A binder for this site on the Crinkler effector protein N-terminal domain-containing protein from Suillineae had to reconcile different kinds of chemistry: a helix rich in aliphatic side chains, loops with exposed backbone, and a scattering of lysines. All structures here were computed, and each change in binding reflects how a structure prediction model scored the interface, not a measurement.

Target sequence: MYANYKLNCLVLGDDPNHIFPVNIAQTQTVGDLKKVIKDEKKHAFRDVDADGLKLWNVDLPLEGDTFEHLNGLKPDPKESLSPWVKLLKVFSEIPEEEHLHIVVQGPPAGELSVNIATLSSTLMAV

Starting design, a helical minibinder of 93 residues: SNEELREIYRERIEEAGEEIEDPREFFRILERILFELVRDFKRRRREAGGDDPELRREQREILRDSIETAETAAYLVEARERRRERRRRGGGQ

Backbone model:
Amino acid sequence: MYANYKLNCLVLGDDPNHIFPVNIAQTQTVGDLKKVIKDEKKHAFRDVDADGLKLWNVDLPLEGDTFEHLNGLKPDPKESLSPWVKLLKVFSEIPEEEHLHIVVQGPPAGELSVNIATLSSTLMAV
Amino acid sequence: SNEELREIYRERIEEAGEEIEDPREFFRILERILFELVRDFKRRRREAGGDDPELRREQREILRDSIETAETAAYLVEARERRRERRRRGGGQ
């Protein structure tokens, strides 16, 4: 039996009680992982295609201070994982079972997101 | 320097996203912050003589990064609002 990765995932902004595990083969890609995550969180992402998800590789202990670790988590947009990368390239070793491995963000939606997109267009035109 | 401006404005945007619960208030503050950043960029371009393509490119990249920071902050503001709504309706204290 070859080893699958068991990845602890959390949607950005959710508390640690919503951490969910995902099993996936190390030879699969980040894009495959997005599909599995969308299927696991289909209600949260019902209006989002899997390729609209952004993923970050994090390595945070799931010990009693997880809130403090998550409060300090500020994903760098430039470091989000590329969909074609194989997971064995993302994780140089077997992921630690007692860690958070993947943070997920859906595309912005809602009134605030629309307003920021409009503002962005205005500011970038100058 | 432009990198100092990048860090100052990134921190202001993130702090606003952490402190402000109302999404409309967050947007009003965010708009002010980003217009201030653009104003600072224009001042620095004038000080450099006004025709420096490398400076313009650097500033555009920093503005783009600041907007991405704002999008993440906005996502978190909305996520907390959705969580508050679930608690009110679900009653699962």

The first mutant, R60V+I67F, scored level with the starting design and was set aside. Binder Val60 gave up arginine's hydrogen bond to the backbone of target Met124, while Phe67 traded contact with that methionine for target Ile116, Leu119 and Leu123. Gains and losses may have cancelled.

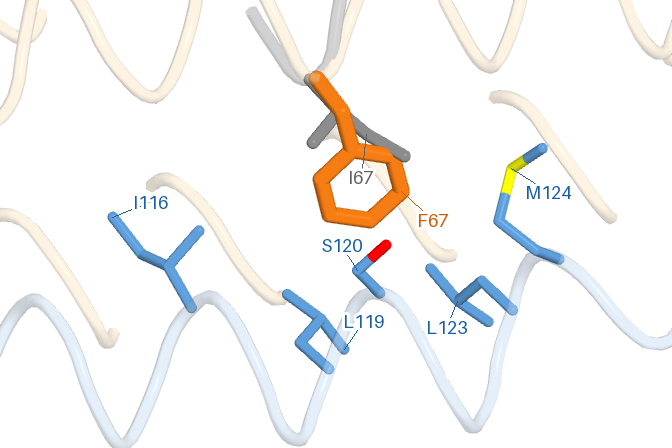
I67F is shown with the old side chain in gray, the new in orange, and target Ile116, Leu119, Ser120, Leu123 and Met124 in blue. The close-ups each come from a single predicted structure, whose polar contacts are dashed; the text counts only contacts that most of the models share.

A74N was predicted to bind more weakly. Binder Ala74 had rested against target Leu112, where a larger, polar side chain plausibly fitted badly, although the mutant could not be placed reliably enough to tell.

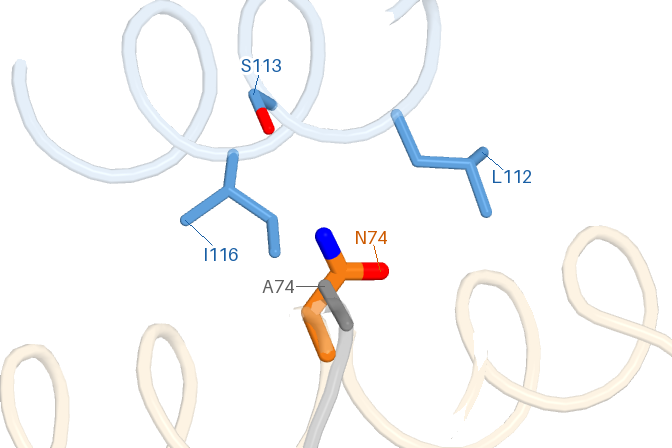
A74N is shown with target Leu112, Ser113 and Ile116.

D65E+A79V scored above the start and became the working design. On the binder's third helix, Glu65 lay against target Lys78 without aspartate's salt bridge, and position 79 still only grazed target Gly13. Elsewhere, binder Thr72 gained a hydrogen bond to target Gln105, and binder Glu71 and Glu78 reached target Pro108. The helix may have seated better, but neither mutation could be credited alone.

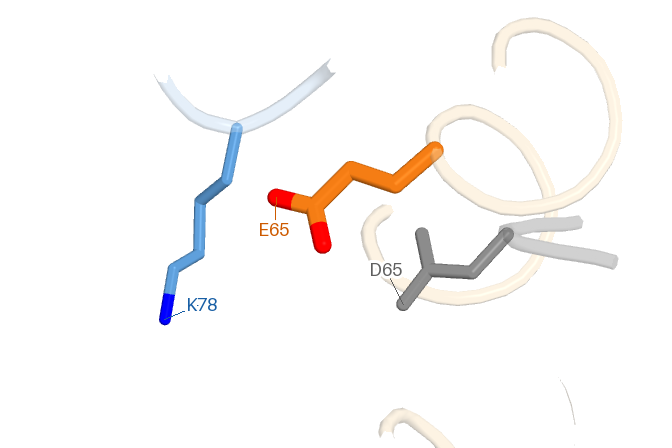
D65E appears beside target Lys78.

L34T+R64K was predicted to be neutral and was not kept. Binder Thr34 preserved leucine's contact with target Leu123, and Lys64 leaned on target Met124, which arginine had only brushed. Neighboring contacts along that target helix were both gained and lost.

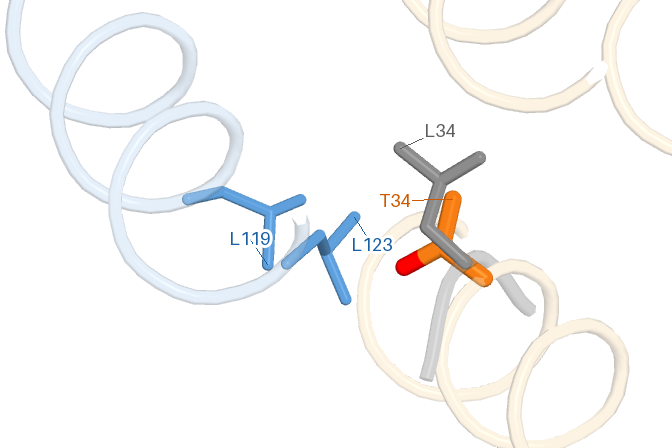
L34T is drawn with target Leu119 and Leu123.

K42Y+Y75I scored about the same as the working design, which stayed in place. Binder position 42 remained at the fringe of target Val126. Binder Ile75 retained contact with target Leu12 and Gln105 and added Pro108, perhaps offsetting the loss of tyrosine's hydrogen bond to the Leu12 backbone.

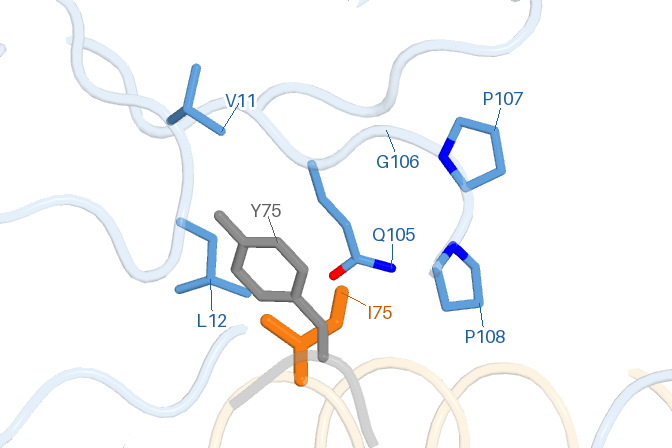
Y75I is shown among target residues including Leu12, Gln105 and Pro108.

L76Q made a poorer predicted binder. Binder Leu76 had sat against target Leu12, and the mutant gave no dependable model of the complex. A polar amide was presumably a poor partner for that hydrophobic side chain.

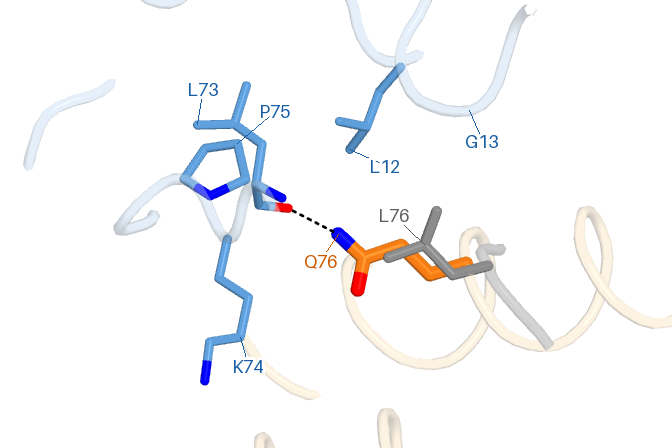
L76Q appears with target Leu12, Gly13, Leu73, Lys74 and Pro75.

E18L left the score essentially unchanged and was dropped. In the binder's first helix, Glu18 had formed a salt bridge with target Lys74, which leucine scarcely reached. That ion pair therefore seemed dispensable.

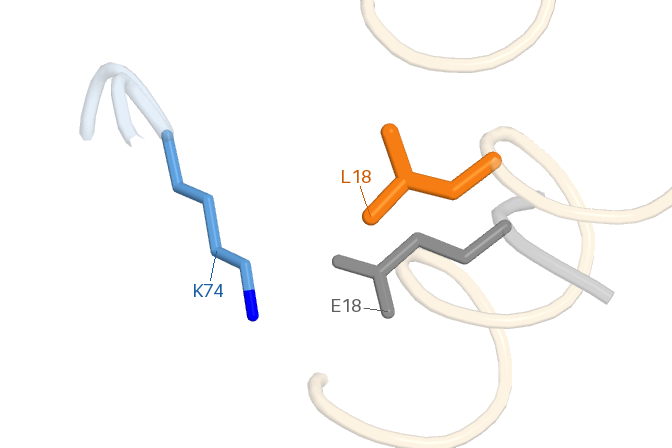
E18L is drawn beside target Lys74.

E18V+E78W was inferior by the score. Binder Val18 lost touch with target Lys74. Binder Trp78 still met target Ala109, but lacked glutamate's hydrogen bond to its backbone and the contacts with target Pro108 and Leu112. The neutral E18L result cast suspicion on the bulky tryptophan without isolating it.

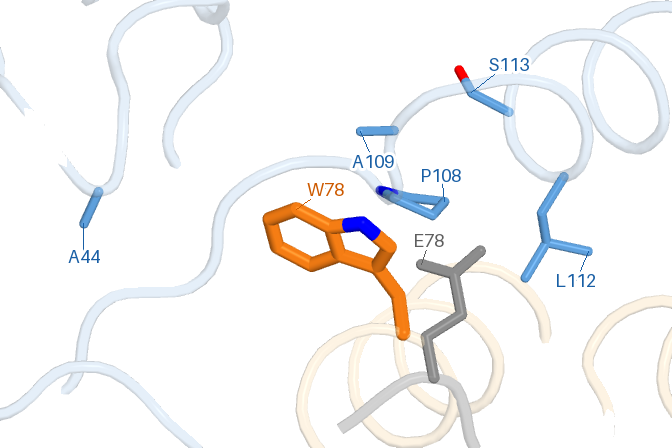
E78W is shown with target Ala44, Pro108, Ala109, Leu112 and Ser113.

I67W+E78I scored far below the working design. Binder Ile67 had lain against target Ser120 and Met124, and binder Glu78 had bonded to the backbone of target Ala109. The mutant's placement was uncertain, so crowding by tryptophan and isoleucine's inability to make that hydrogen bond remained only possible causes.

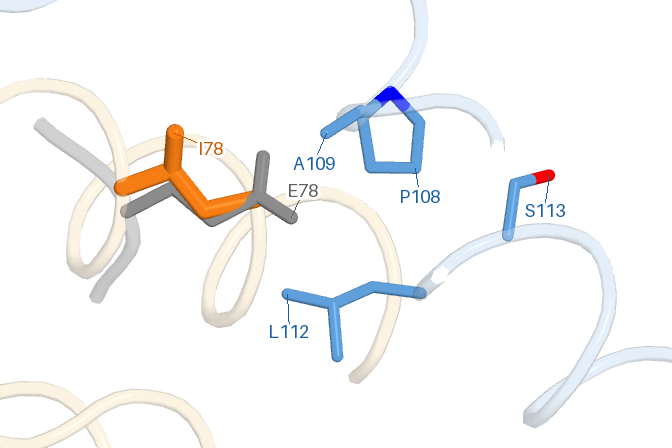
E78I appears with target Pro108, Ala109, Leu112 and Ser113.

Y75W was predicted to bind more tightly and was carried forward. Binder Trp75 kept tyrosine's contacts with target Leu12 and Gln105, including the hydrogen bond to the Leu12 backbone, and extended to target Val11, Phe45, Gly106 and Pro107. The indole apparently filled this pocket more fully than tyrosine or isoleucine while still offering a donor.

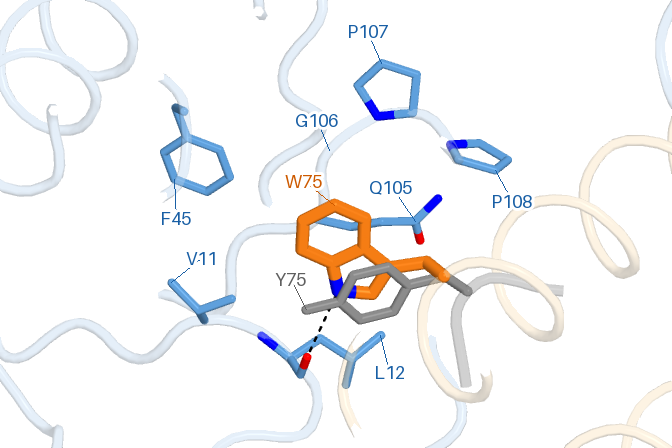
Y75W is drawn among target Val11, Leu12, Phe45 and Gln105 through Pro108.

R45A+L63Q made no appreciable difference to the score and was left out. Binder Arg45 had only skimmed target Val126, so alanine removed little. Binder Gln63 exchanged leucine's packing against target Leu123 and Met124 for a hydrogen bond to the Leu123 backbone, possibly an even trade.

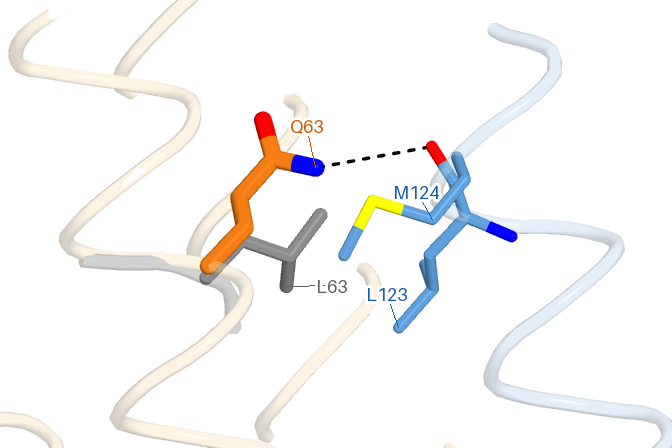
L63Q is shown with target Leu123 and Met124.

R6E scored on a par with the working design and was not adopted. Binder Arg6 had put a positive charge near target Lys78, and glutamate turned this into a salt bridge. Water may have screened the pair too well for either charge to matter.

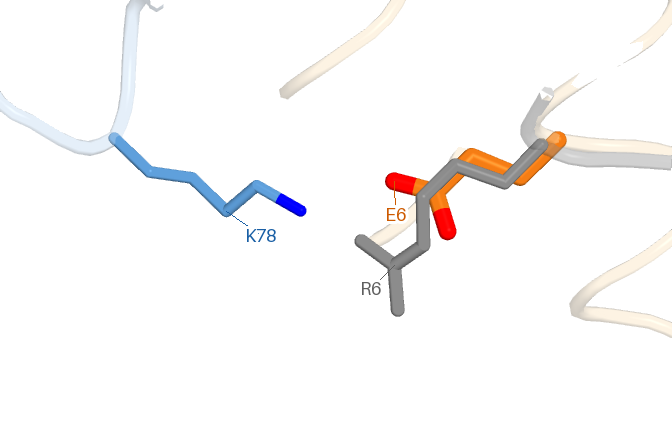
R6E appears beside target Lys78.

E78Q was predicted to be strongly beneficial and entered the working design. Binder Gln78 maintained the hydrogen bond to the backbone of target Ala109 and contact with Ala109 and Leu112, though not Pro108. These contacts did not explain the gain. One possibility was that a neutral amide cost less to bury than a carboxylate, particularly near target Glu111.

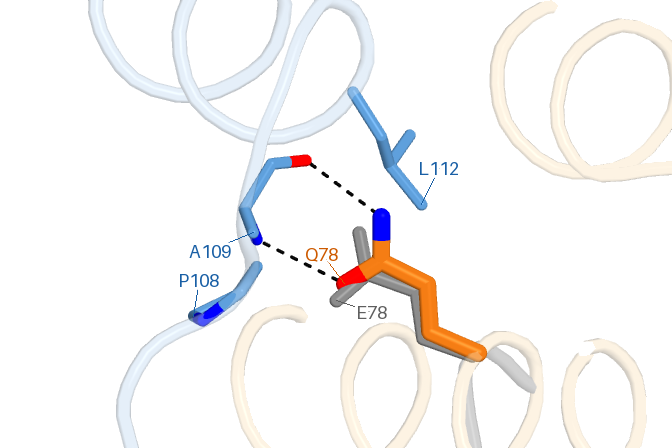
E78Q is drawn with target Pro108, Ala109 and Leu112.

With E18R, the design was predicted to bind more weakly. Binder Arg18 replaced the salt bridge to target Lys74 with a pairing of like charges, although binder Glu11 and Glu14 now bridged to that lysine. Since leucine had been tolerated here, repulsion was a likelier cause than the missing bridge.

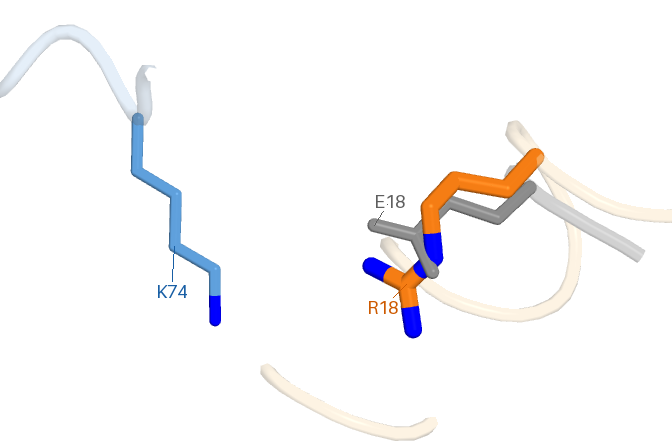
E18R is shown beside target Lys74.

T72N gave a much poorer predicted binder. Binder Thr72 had hydrogen-bonded to target Gln105; Asn72 held that residue through a backbone hydrogen bond and also bonded to target Lys54. Meanwhile, binder Glu71 lost its salt bridge to Lys54, and binder Gln78 its packing against target Ala109. The longer side chain may have upset a well-matched polar network.

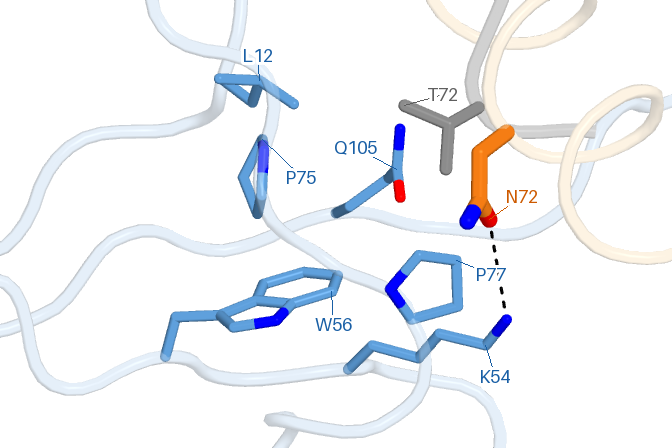
T72N appears among target residues including Lys54, Trp56 and Gln105.

E31T+E68F was markedly inferior by the score. Binder position 31 still touched target Leu119, while Phe68 added target Lys54 and Trp56 to glutamate's contact with Pro77. Contacts with target Lys74, Lys78 and Leu123 fell away elsewhere. An aromatic ring may have suited this lysine-rich area less well than an acid, but the mutations were not tested separately.

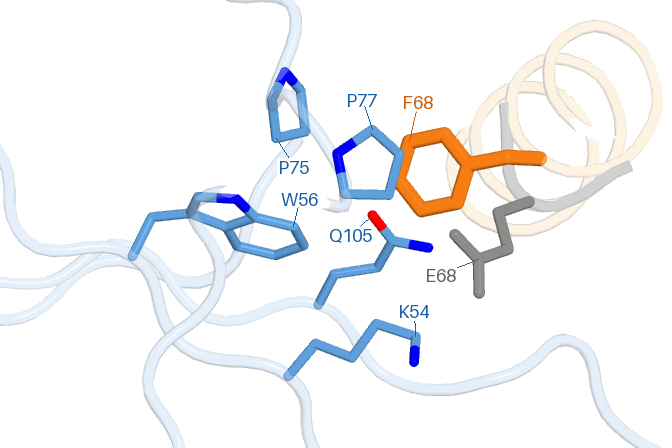
E68F is drawn with target Lys54, Trp56, Pro75, Pro77 and Gln105.

K42A was neutral in the prediction and was not retained. Lys42, on the binder's second helix, had made only glancing contact with target Val126, and alanine made no steady contact, consistent with a peripheral position.

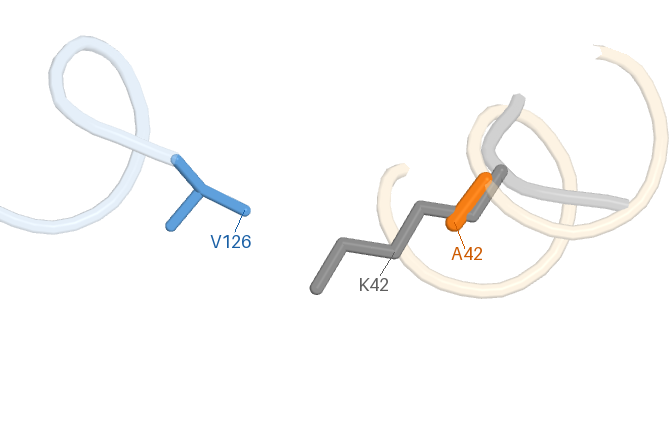
K42A is shown beside target Val126.

L76F was predicted to be strongly deleterious. Binder Phe76 met target Leu12 as leucine had, but binder Glu65 and Glu68 lost their respective contacts with target Lys78 and Pro77, and the salt bridge from binder Glu71 to target Lys54 disappeared. The rigid ring may have displaced the third helix.

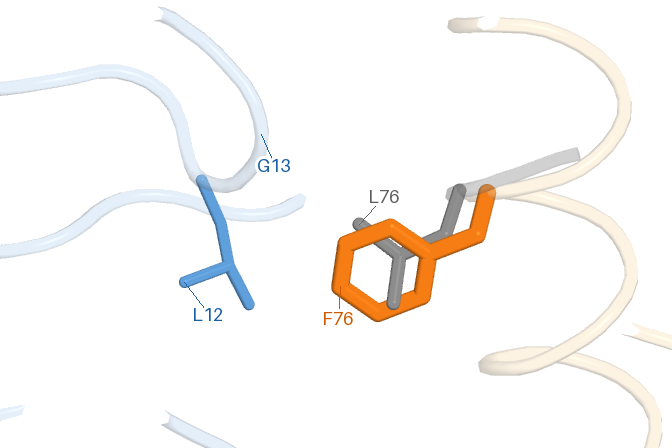
L76F appears with target Leu12 and Gly13.

The best design overall carried D65E+Y75W+E78Q+A79V. It scored far above the start, and its interface was predicted with confidence.

Final sequence: SNEELREIYRERIEEAGEEIEDPREFFRILERILFELVRDFKRRRREAGGDDPELRREQREILRESIETAETAAWLVQVRERRRERRRRGGGQ

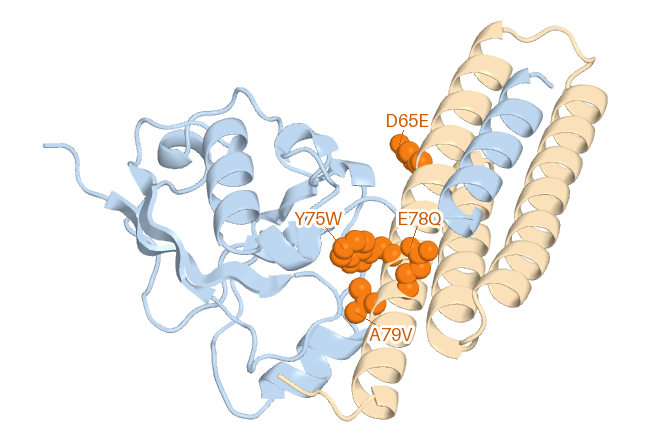
The final complex is shown with the target in pale blue, the binder in pale orange, and the side chains that differ from the start as orange spheres.

The predictions favored a binder whose third helix closely matched the target's loops and neighboring strands. Binder position 75 did best with tryptophan, which spanned target Val11, Leu12, Phase45's surroundings and Pro107 while bonding to backbone, and position 78 with a neutral amide directed at target Ala109. Around these, the preferred binder residues were Thr72 at target Gln105, a small Ala74 at target Leu112, and an aliphatic Leu76 at target Leu12. Binder Glu65 and Val79 were supported only as a pair.

The modelled interface also rested on binder Phe26, Phe27, Leu30, Phe35 and Ile67 covering the target helix from Leu112 to Met124, although most of these were never varied, and on binder Glu68 and Glu71 near target Pro77 and Lys54. Changes at binder positions 6, 34, 42, 45, 60, 63 and 64, many made in pairs, had little effect. The predictions disfavored asparagine at binder position 72 or 74, glutamine or phenylalanine at 76, and a positive charge facing target Lys74. Hydrophobic replacements at binder positions 68 and 78 also looked best avoided, though that evidence came only from double mutants.